# Reading a minibinder interface with Alba, one mutant at a time

The target is Alba, a DNA/RNA-binding protein. Its site is mostly helical, with exposed hydrophobic side chains bordered by charged and polar ones.

Target sequence: MEQGTEQTAANQQTAQETQAKQEENKAEDNVVFVGTKPLVNYIRGVIAQFSKWNKPEVVIKARGKFISKAVDVAEVARRSLEGKGVSIKEIKIATESFESDGKQTNISTIDIVLGK

Starting minibinder, 75 residues: NLEEELKEIFRNMIRTLAEKYPTGDGPEEESYIDSDVERAIPISALLALRAYRRGDEEALDKYLDILAKLFVAEQ

Structure prediction before any mutation:
């Protein structure tokens, strides 16, 4: 049941590779980072990935207080694209840790993968 | 072709928003937008939502058309 997330060696390798890629590719082409813009603008961004740029998959990302907004974006986008073969493929939650002003900060994160 | 497909997608979006936010003008929104196109999108969506709620199909079609054209024109 939890096959995709239970392999420790693969998870460690993937996590290190993901961290390196995220640092180098902050503005990935198939990623929608949810923040303070209007909800509709993020929904439009997701629709554009599928309809304008023909991407097979889109990752909606958010941190902290924006997590509930990311869920809203994903659900409305999915329903808007319901006749187009788009579904939720994966939802990952995690904690991101970083140092700010000499103090370690931990924040919850979500990745919602929509795909054809 | 693309515009007609987009109008269908945006009609589904407006219907979904109307169901999800049954009162008011949709979700609470912060205004942090730097481009004219990015400002026009939420305004057009709001007007579409209002038209949908009052059953004004002519106005709804007009605003869905605007949303589709803004979408096609944007880089």
């Amino acid at each position: 049941m939890e096959q995709g997330t239970e392999q420790t060696a693969a998870n460690q390798q993937t996590a290190q590779e993901t961290q390196a890629k995220q640092e180098e590719n902050k503005a990935e082409d198939n990623v929608v980072f949810v923040g303070t813009k209007p909800l509709v603008n993020y929904i439009r961004g997701v629709i554009a990935q599928f309809s304008k740029w023909n991407k097979p998959e889109v990752v909606i990302k958010a941190r902290g207080k924006f997590i509930s907004k990311a869920v809203d974006v994903a659900e409305v986008a999915r329903r808007s694209l319901e006749g187009k073969g788009v579904s939720i493929k994966e939802i990952k939650i995690a904690t991101e840790s970083f140092e700010s002003d000499g103090k370690q900060t931990n924040i919850s994160t979500i990745d919602i993968v929509l795909g054809k | 072709n693309l515009e007609e497909e987009l109008k269908e997608i945006f009609r589904n979006m407006i219907r979904t928003l109307a169901e999800k936010y049954p009162t008011g003008d949709g979700p609470e929104e912060e205004s942090y937008i730097d481009s004219d196109v990015e400002r026009a999108i939420p305004i057009s969506a709001l007007l579409a939502l209002r038209a949908y709620r009052r059953g004004d199909e002519e106005a709804l079609d007009k605003y869905l058309d605007i949303l589709a054209k803004l979408f096609v024109a944007e880089q």

The binder's first helix lies along target I43, I47, V76 and S80. The following loop and second helix meet the target around K37, P38, V40 and R44, while the third helix reaches target A48 and K52.

All structures and outcomes here are computed, with a prediction rather than an assay deciding each verdict. Each mutant is built from and compared with the reference, meaning the best design so far.

1. M13T shortens a first-helix methionine that rests against target I43. Predicted binding worsens, so the starting design stays the reference. T13 makes a hydrogen bond to target S80 but loses the I43 contact, suggesting that a polar bond is a poor trade for methionine's hydrophobic reach.

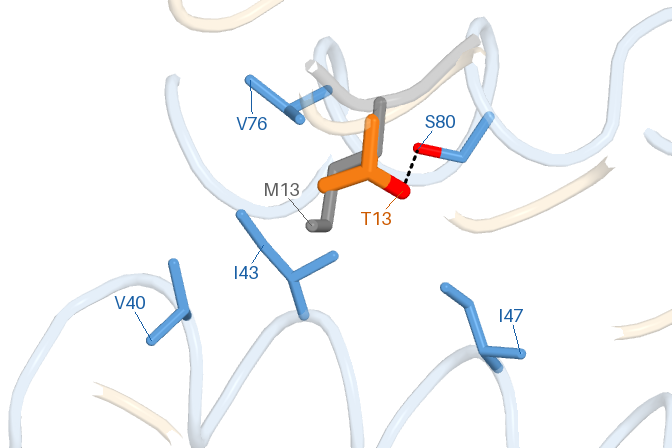
M13T near target I43, I47 and S80, with the old side chain gray, the new one orange and target residues blue. Throughout, dashed lines are the polar contacts of just the one model drawn; the discussion ignores those that don't recur across predictions.

2. I9R+Y32F changes a first-helix isoleucine nestled among target I47, S80, L81 and K84, and a loop tyrosine that grazes target T36 and K37. The predicted effect is severely detrimental. The mutant cannot be placed reliably on Alba. Forcing a charge into a largely hydrophobic spot is the likelier cause, though the mutations are not separated.

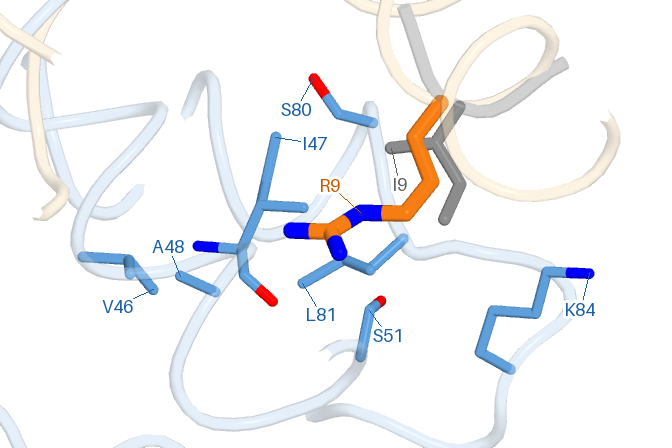
I9R overlaid on the reference pose, near target I47, S80, L81 and K84.

3. F71W enlarges a third-helix ring that touches target R44, I47, A48 and K52. The binder is expected to bind about as tightly, and the mutation is not kept. Tryptophan meets the same residues, so there seems to be room for a larger ring but little reward.

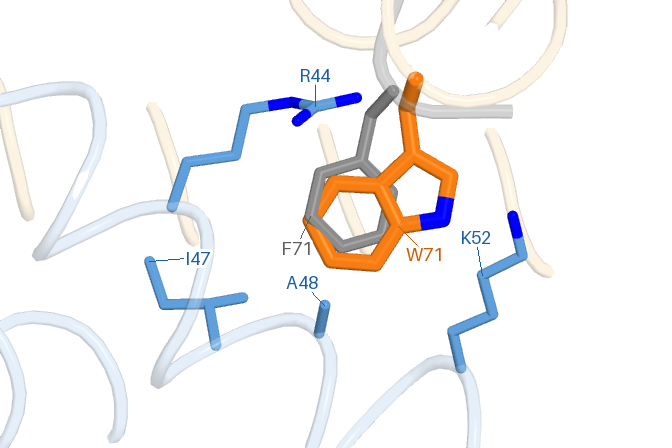
F71W among target R44, I47, A48 and K52, with the old binder overlaid on the new pose.

4. L17V+E30Q alters a first-helix leucine lying against target V76 and a loop glutamate at the fringe of target T36. Modelled binding weakens. V17 now hardly reaches V76, while Q30 stays peripheral, so looser hydrophobic packing is the more plausible explanation.

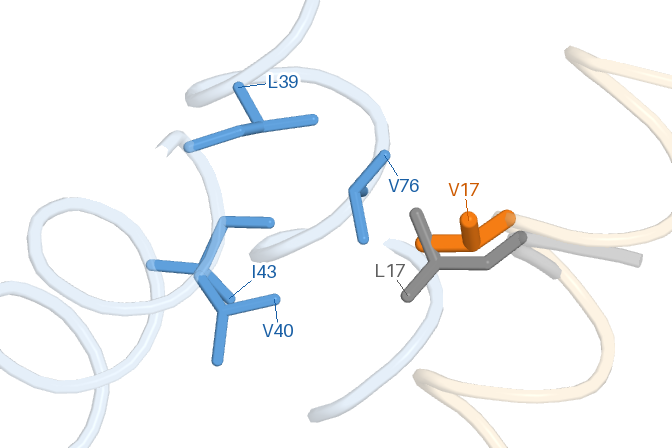
L17V beside target L39, V40, I43 and V76.

5. E74W replaces a glutamate in the binder's tail that forms a salt bridge with target R44 and a backbone hydrogen bond to target K52. The computed effect is unfavorable. Tryptophan keeps the backbone bond and still touches R44, which points to the missing charge pair as the cost.

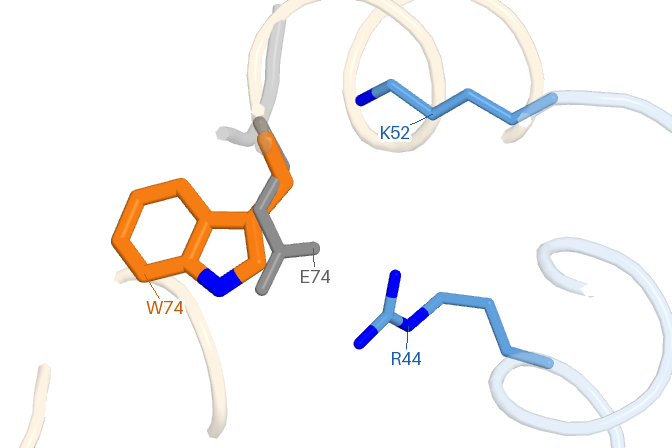
E74W with target R44 and K52.

6. Y32E+E38D changes the loop tyrosine near target T36 and K37, and shortens a second-helix glutamate that pairs with K37 and bonds through its backbone to target N41. The binder is expected to bind more tightly, and this becomes the reference. E32 settles against T36 with a backbone-to-backbone hydrogen bond, despite the like charge of target E17 nearby. D38 keeps the old interactions and adds a hydrogen bond to N41, while binder R15 gains a salt bridge with target E82. A closer polar fit may be responsible, but neither mutation can claim it alone.

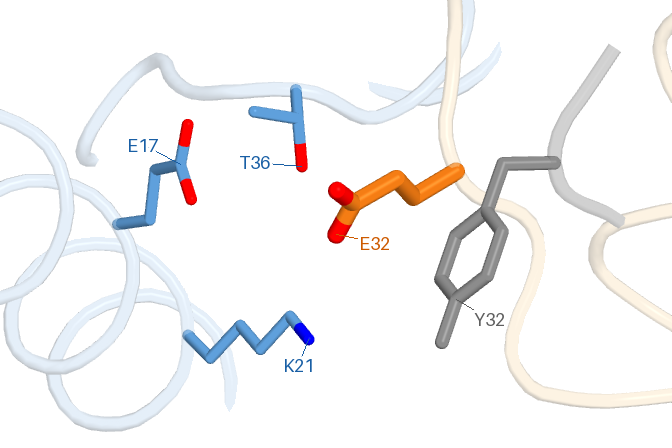
Y32E near target E17, K21 and T36.

7. M13Q+L17I changes the first-helix residues touching target I43 and V76, respectively. Predicted binding worsens sharply, and no dependable bound arrangement emerges. A polar amide probably suits the I43 surface poorly, although isoleucine's different branching at binder position 17 could also contribute.

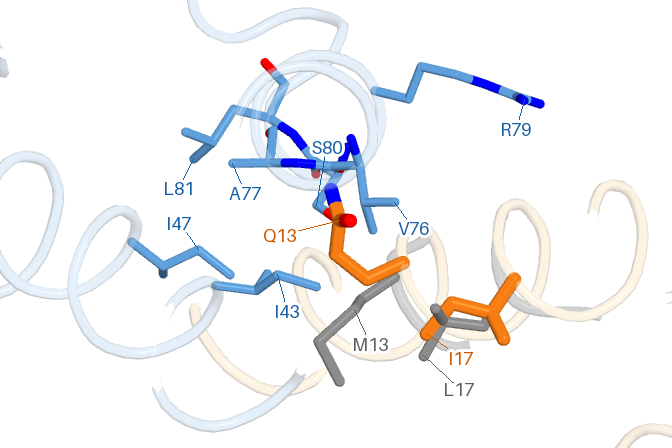
M13Q+L17I overlaid on the reference pose, near target I43, I47, V76 and S80.

8. N12Y+R15T replaces two polar first-helix residues: N12 hydrogen-bonds to the backbone of target S80, and R15 pairs with target E82. The modelled effect is strongly detrimental. Y12 still touches S80 but lacks the hydrogen bond, and T15 has no lasting target contact. Either loss, or tyrosine's bulk, might account for the drop.

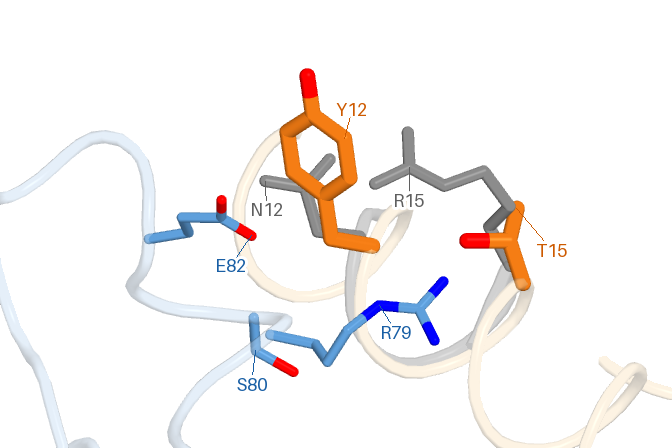
N12Y+R15T beside target R79, S80 and E82.

9. I41F puts a ring in place of a second-helix isoleucine that contacts target N41 and R44. The binder is expected to bind more tightly, making this the new reference. F41 lies against target V40 and R44, where its broad face probably covers more nonpolar surface. Binder D38 also gains a salt bridge with R44, and binder Y21 a hydrogen bond to target D72.

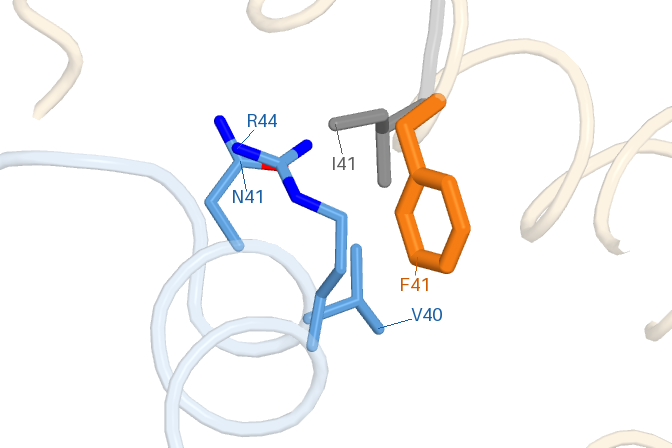
I41F with target V40, N41 and R44.

10. Y21V+E30M changes a loop tyrosine touching target L39 and D72, and a glutamate that skims target T36, K37 and P38. Predicted binding holds, and the reference stays. V21 has no stable partner, M30 only brushes P38, and binder P27 loses its contact with L39. These loop contacts appear dispensable.

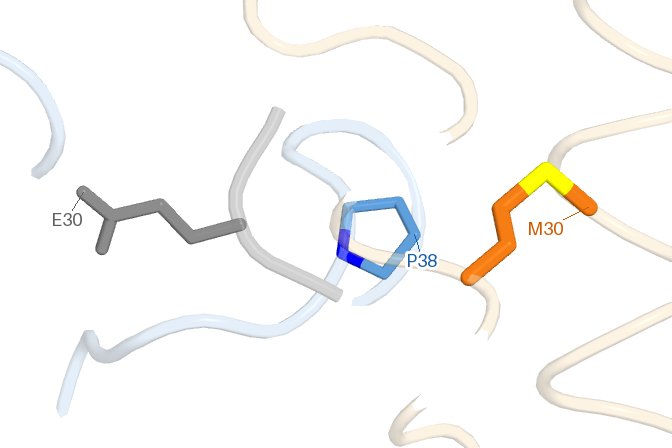
E30M near target P38, with the old binder overlaid on the new pose.

11. D38E restores the longer acid where aspartate bridges target K37 and R44. The computed effect is neutral, so D38 remains. Glutamate keeps the K37 salt bridge and the backbone bond to target N41 but gives up R44, suggesting that either acid serves in this background.

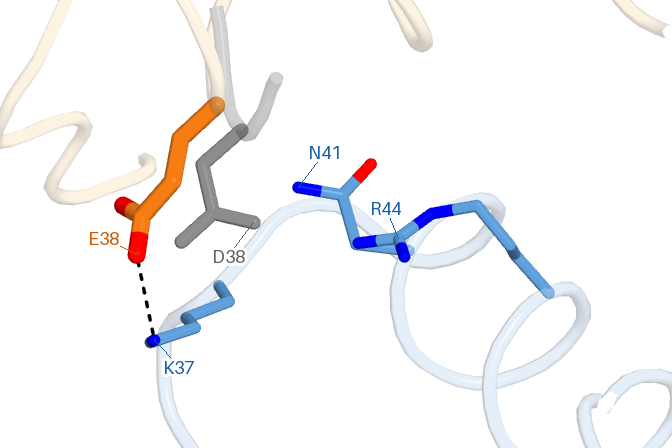
D38E with target K37, N41 and R44.

12. E29F swaps a loop glutamate resting on target P38 for an aromatic residue. The binder is expected to bind about as tightly, leaving the reference unchanged. F29 meets target V40 and binder V37 picks up P38, while other contacts fade, including the salt bridge from binder R15 to target E82. Gains and losses may cancel.

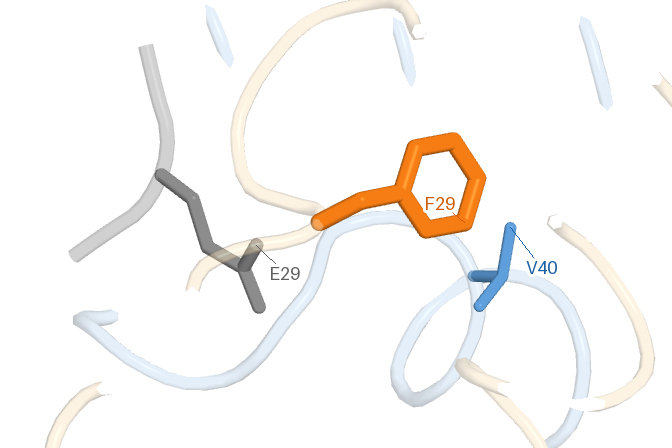
E29F near target V40, with the old binder overlaid on the new pose.

13. E32Y returns tyrosine to a loop position where glutamate hydrogen-bonds to target T36. Modelled binding holds, and E32 stays. Y32 leans on target P38 instead, and binder D38 loses its salt bridge with target K37. With F41 present, neither half of Y32E+E38D seems individually necessary.

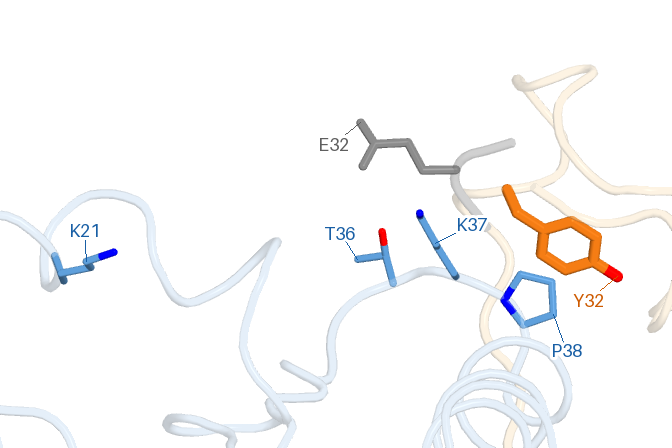
E32Y near target K21, T36, K37 and P38.

14. M13R+F41H replaces the methionine against target I43 and the phenylalanine against target V40 and R44. The predicted effect is severely detrimental, with no trustworthy placement of the binder. Both mutations make hydrophobic contact residues more polar, a likely reason, though their shares are unknown.

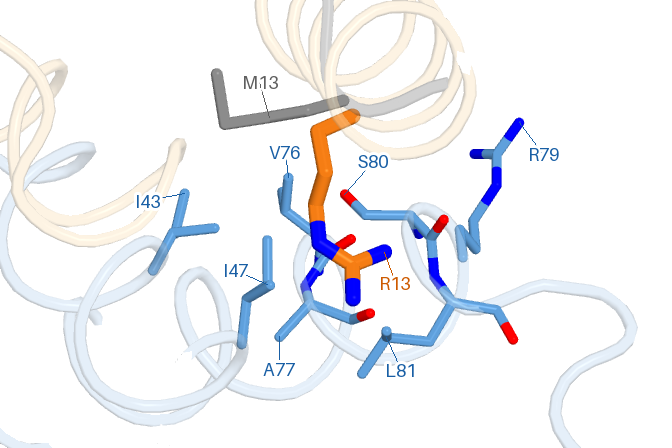
M13R overlaid on the reference pose, near target I43, I47, V76 and S80.

15. V37M lengthens a second-helix valine that only just reaches target R44. The binder is expected to bind about as tightly, and valine is retained. Methionine makes the same glancing contact, as might be expected at the rim of an interface.

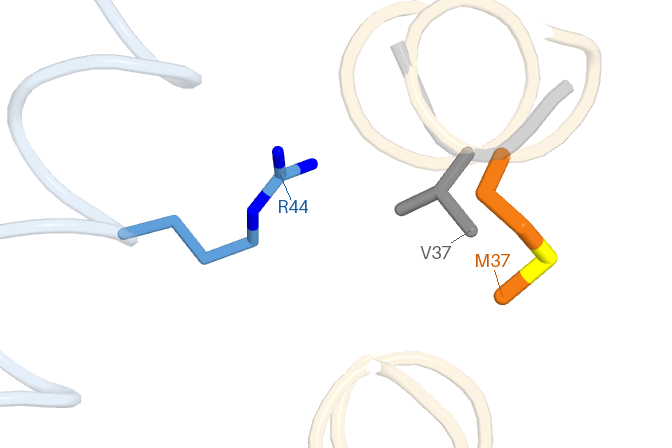
V37M beside target R44.

16. M13N puts a short amide in place of the methionine touching target I43. Predicted binding worsens greatly, and the complex can no longer be modelled with confidence. Here the damage traces to binder position 13 alone. Together with the threonine, glutamine and arginine mutants, it suggests a need for a nonpolar side chain with good reach.

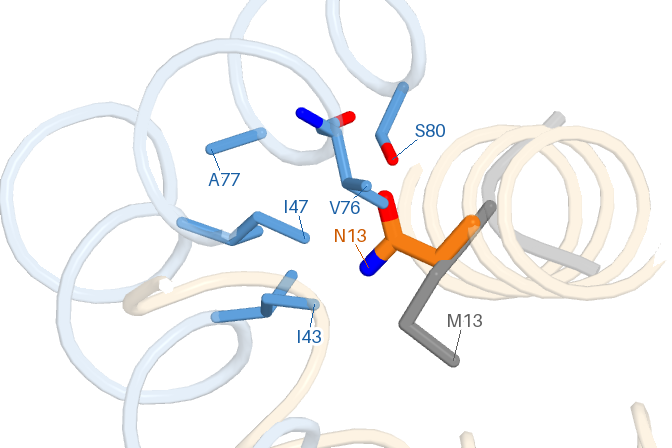
M13N overlaid on the reference pose, near target I43, I47, V76 and S80.

17. Y21H+V37Q changes the loop tyrosine contacting target L39 and D72, and the valine at the edge of target R44. The computed effect is neutral, and neither is adopted. H21 makes no consistent contact and Q37 remains marginal, further evidence that these positions carry little load.

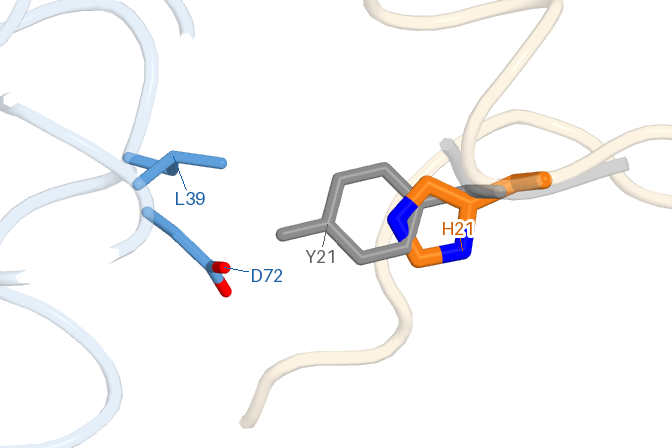
Y21H near target L39 and D72.

18. I9V+E32D trims the isoleucine among target I47, S80, L81 and K84, and the glutamate bonded to target T36. The binder is expected to bind about as tightly, so the reference stands. D32 lets go of T36, while V9 loses K84 but keeps its other neighbors. Unlike arginine, valine preserves the hydrophobic character that binder position 9 seems to need.

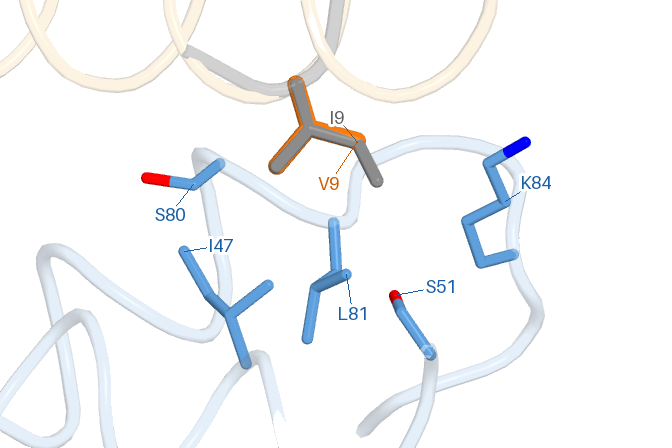
I9V among target I47, S51, S80, L81 and K84.

19. E30G+F71V removes a loop side chain skimming target T36, K37 and P38, and shrinks the third-helix residue against target R44, I47, A48 and K52. Predicted binding improves, and both mutations are kept. G30 stays peripheral, while V71 retains R44, A48 and a backbone hydrogen bond to K52. Binder L2 now meets target S51 and K52, and binder E8 pairs with target K84, as binder E5 loses that salt bridge. A smaller side chain may let the helices settle differently, or glycine may relax the loop; this mutant cannot tell the two apart.

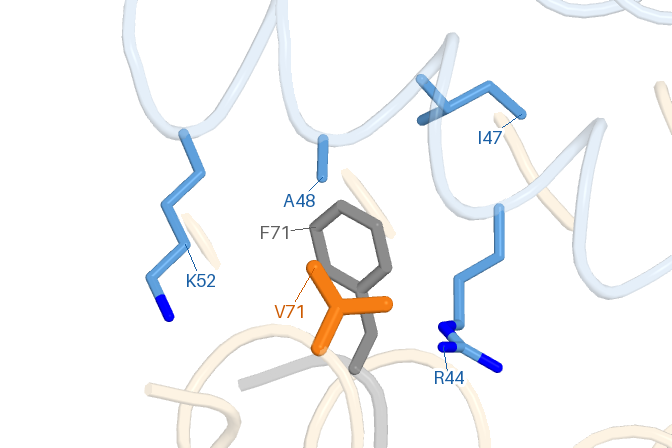
F71V with target R44, I47, A48 and K52.

The best design overall carries E30G+Y32E+E38D+I41F+F71V, and its predicted binding is far better than that of the start.

Final sequence: NLEEELKEIFRNMIRTLAEKYPTGDGPEEGSEIDSDVDRAFPISALLALRAYRRGDEEALDKYLDILAKLVVAEQ

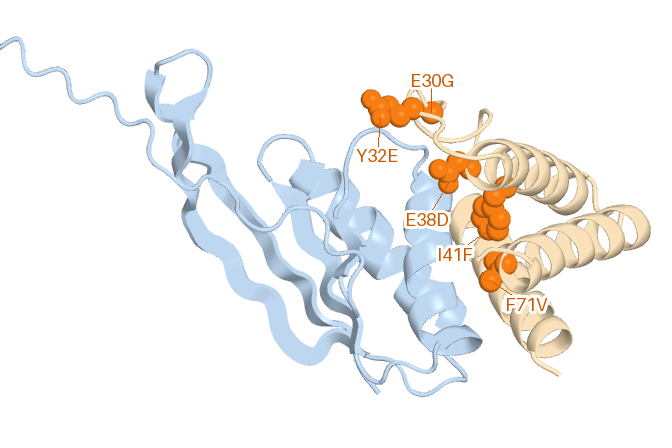
The final complex, with the target pale blue, the binder pale orange and side chains that differ from the start as orange spheres.

What does Alba want from a binder? The predictions favor a hydrophobic first-helix face over target I43, I47, V76 and L81: methionine at binder position 13, isoleucine or valine at 9, and probably leucine at 17. The evidence is firmest at 13, where single mutations isolate the effect. On the second helix, they favor phenylalanine over isoleucine at binder position 41, against target V40 and R44.

Around that core, the predictions favor acids facing the target's basic residues, with glutamate at binder position 74 for target R44 and either acid at binder position 38 for target K37. Binder N12, bonded to the backbone of target S80, looks worth preserving, although it is only changed together with R15. Binder position 71 does not need a ring, and positions 21, 29, 30, 32 and 37 accept varied side chains. The changes to avoid are polar or charged residues in the hydrophobic core, and bulky replacements that sacrifice the polar bonds of binder N12 or E74.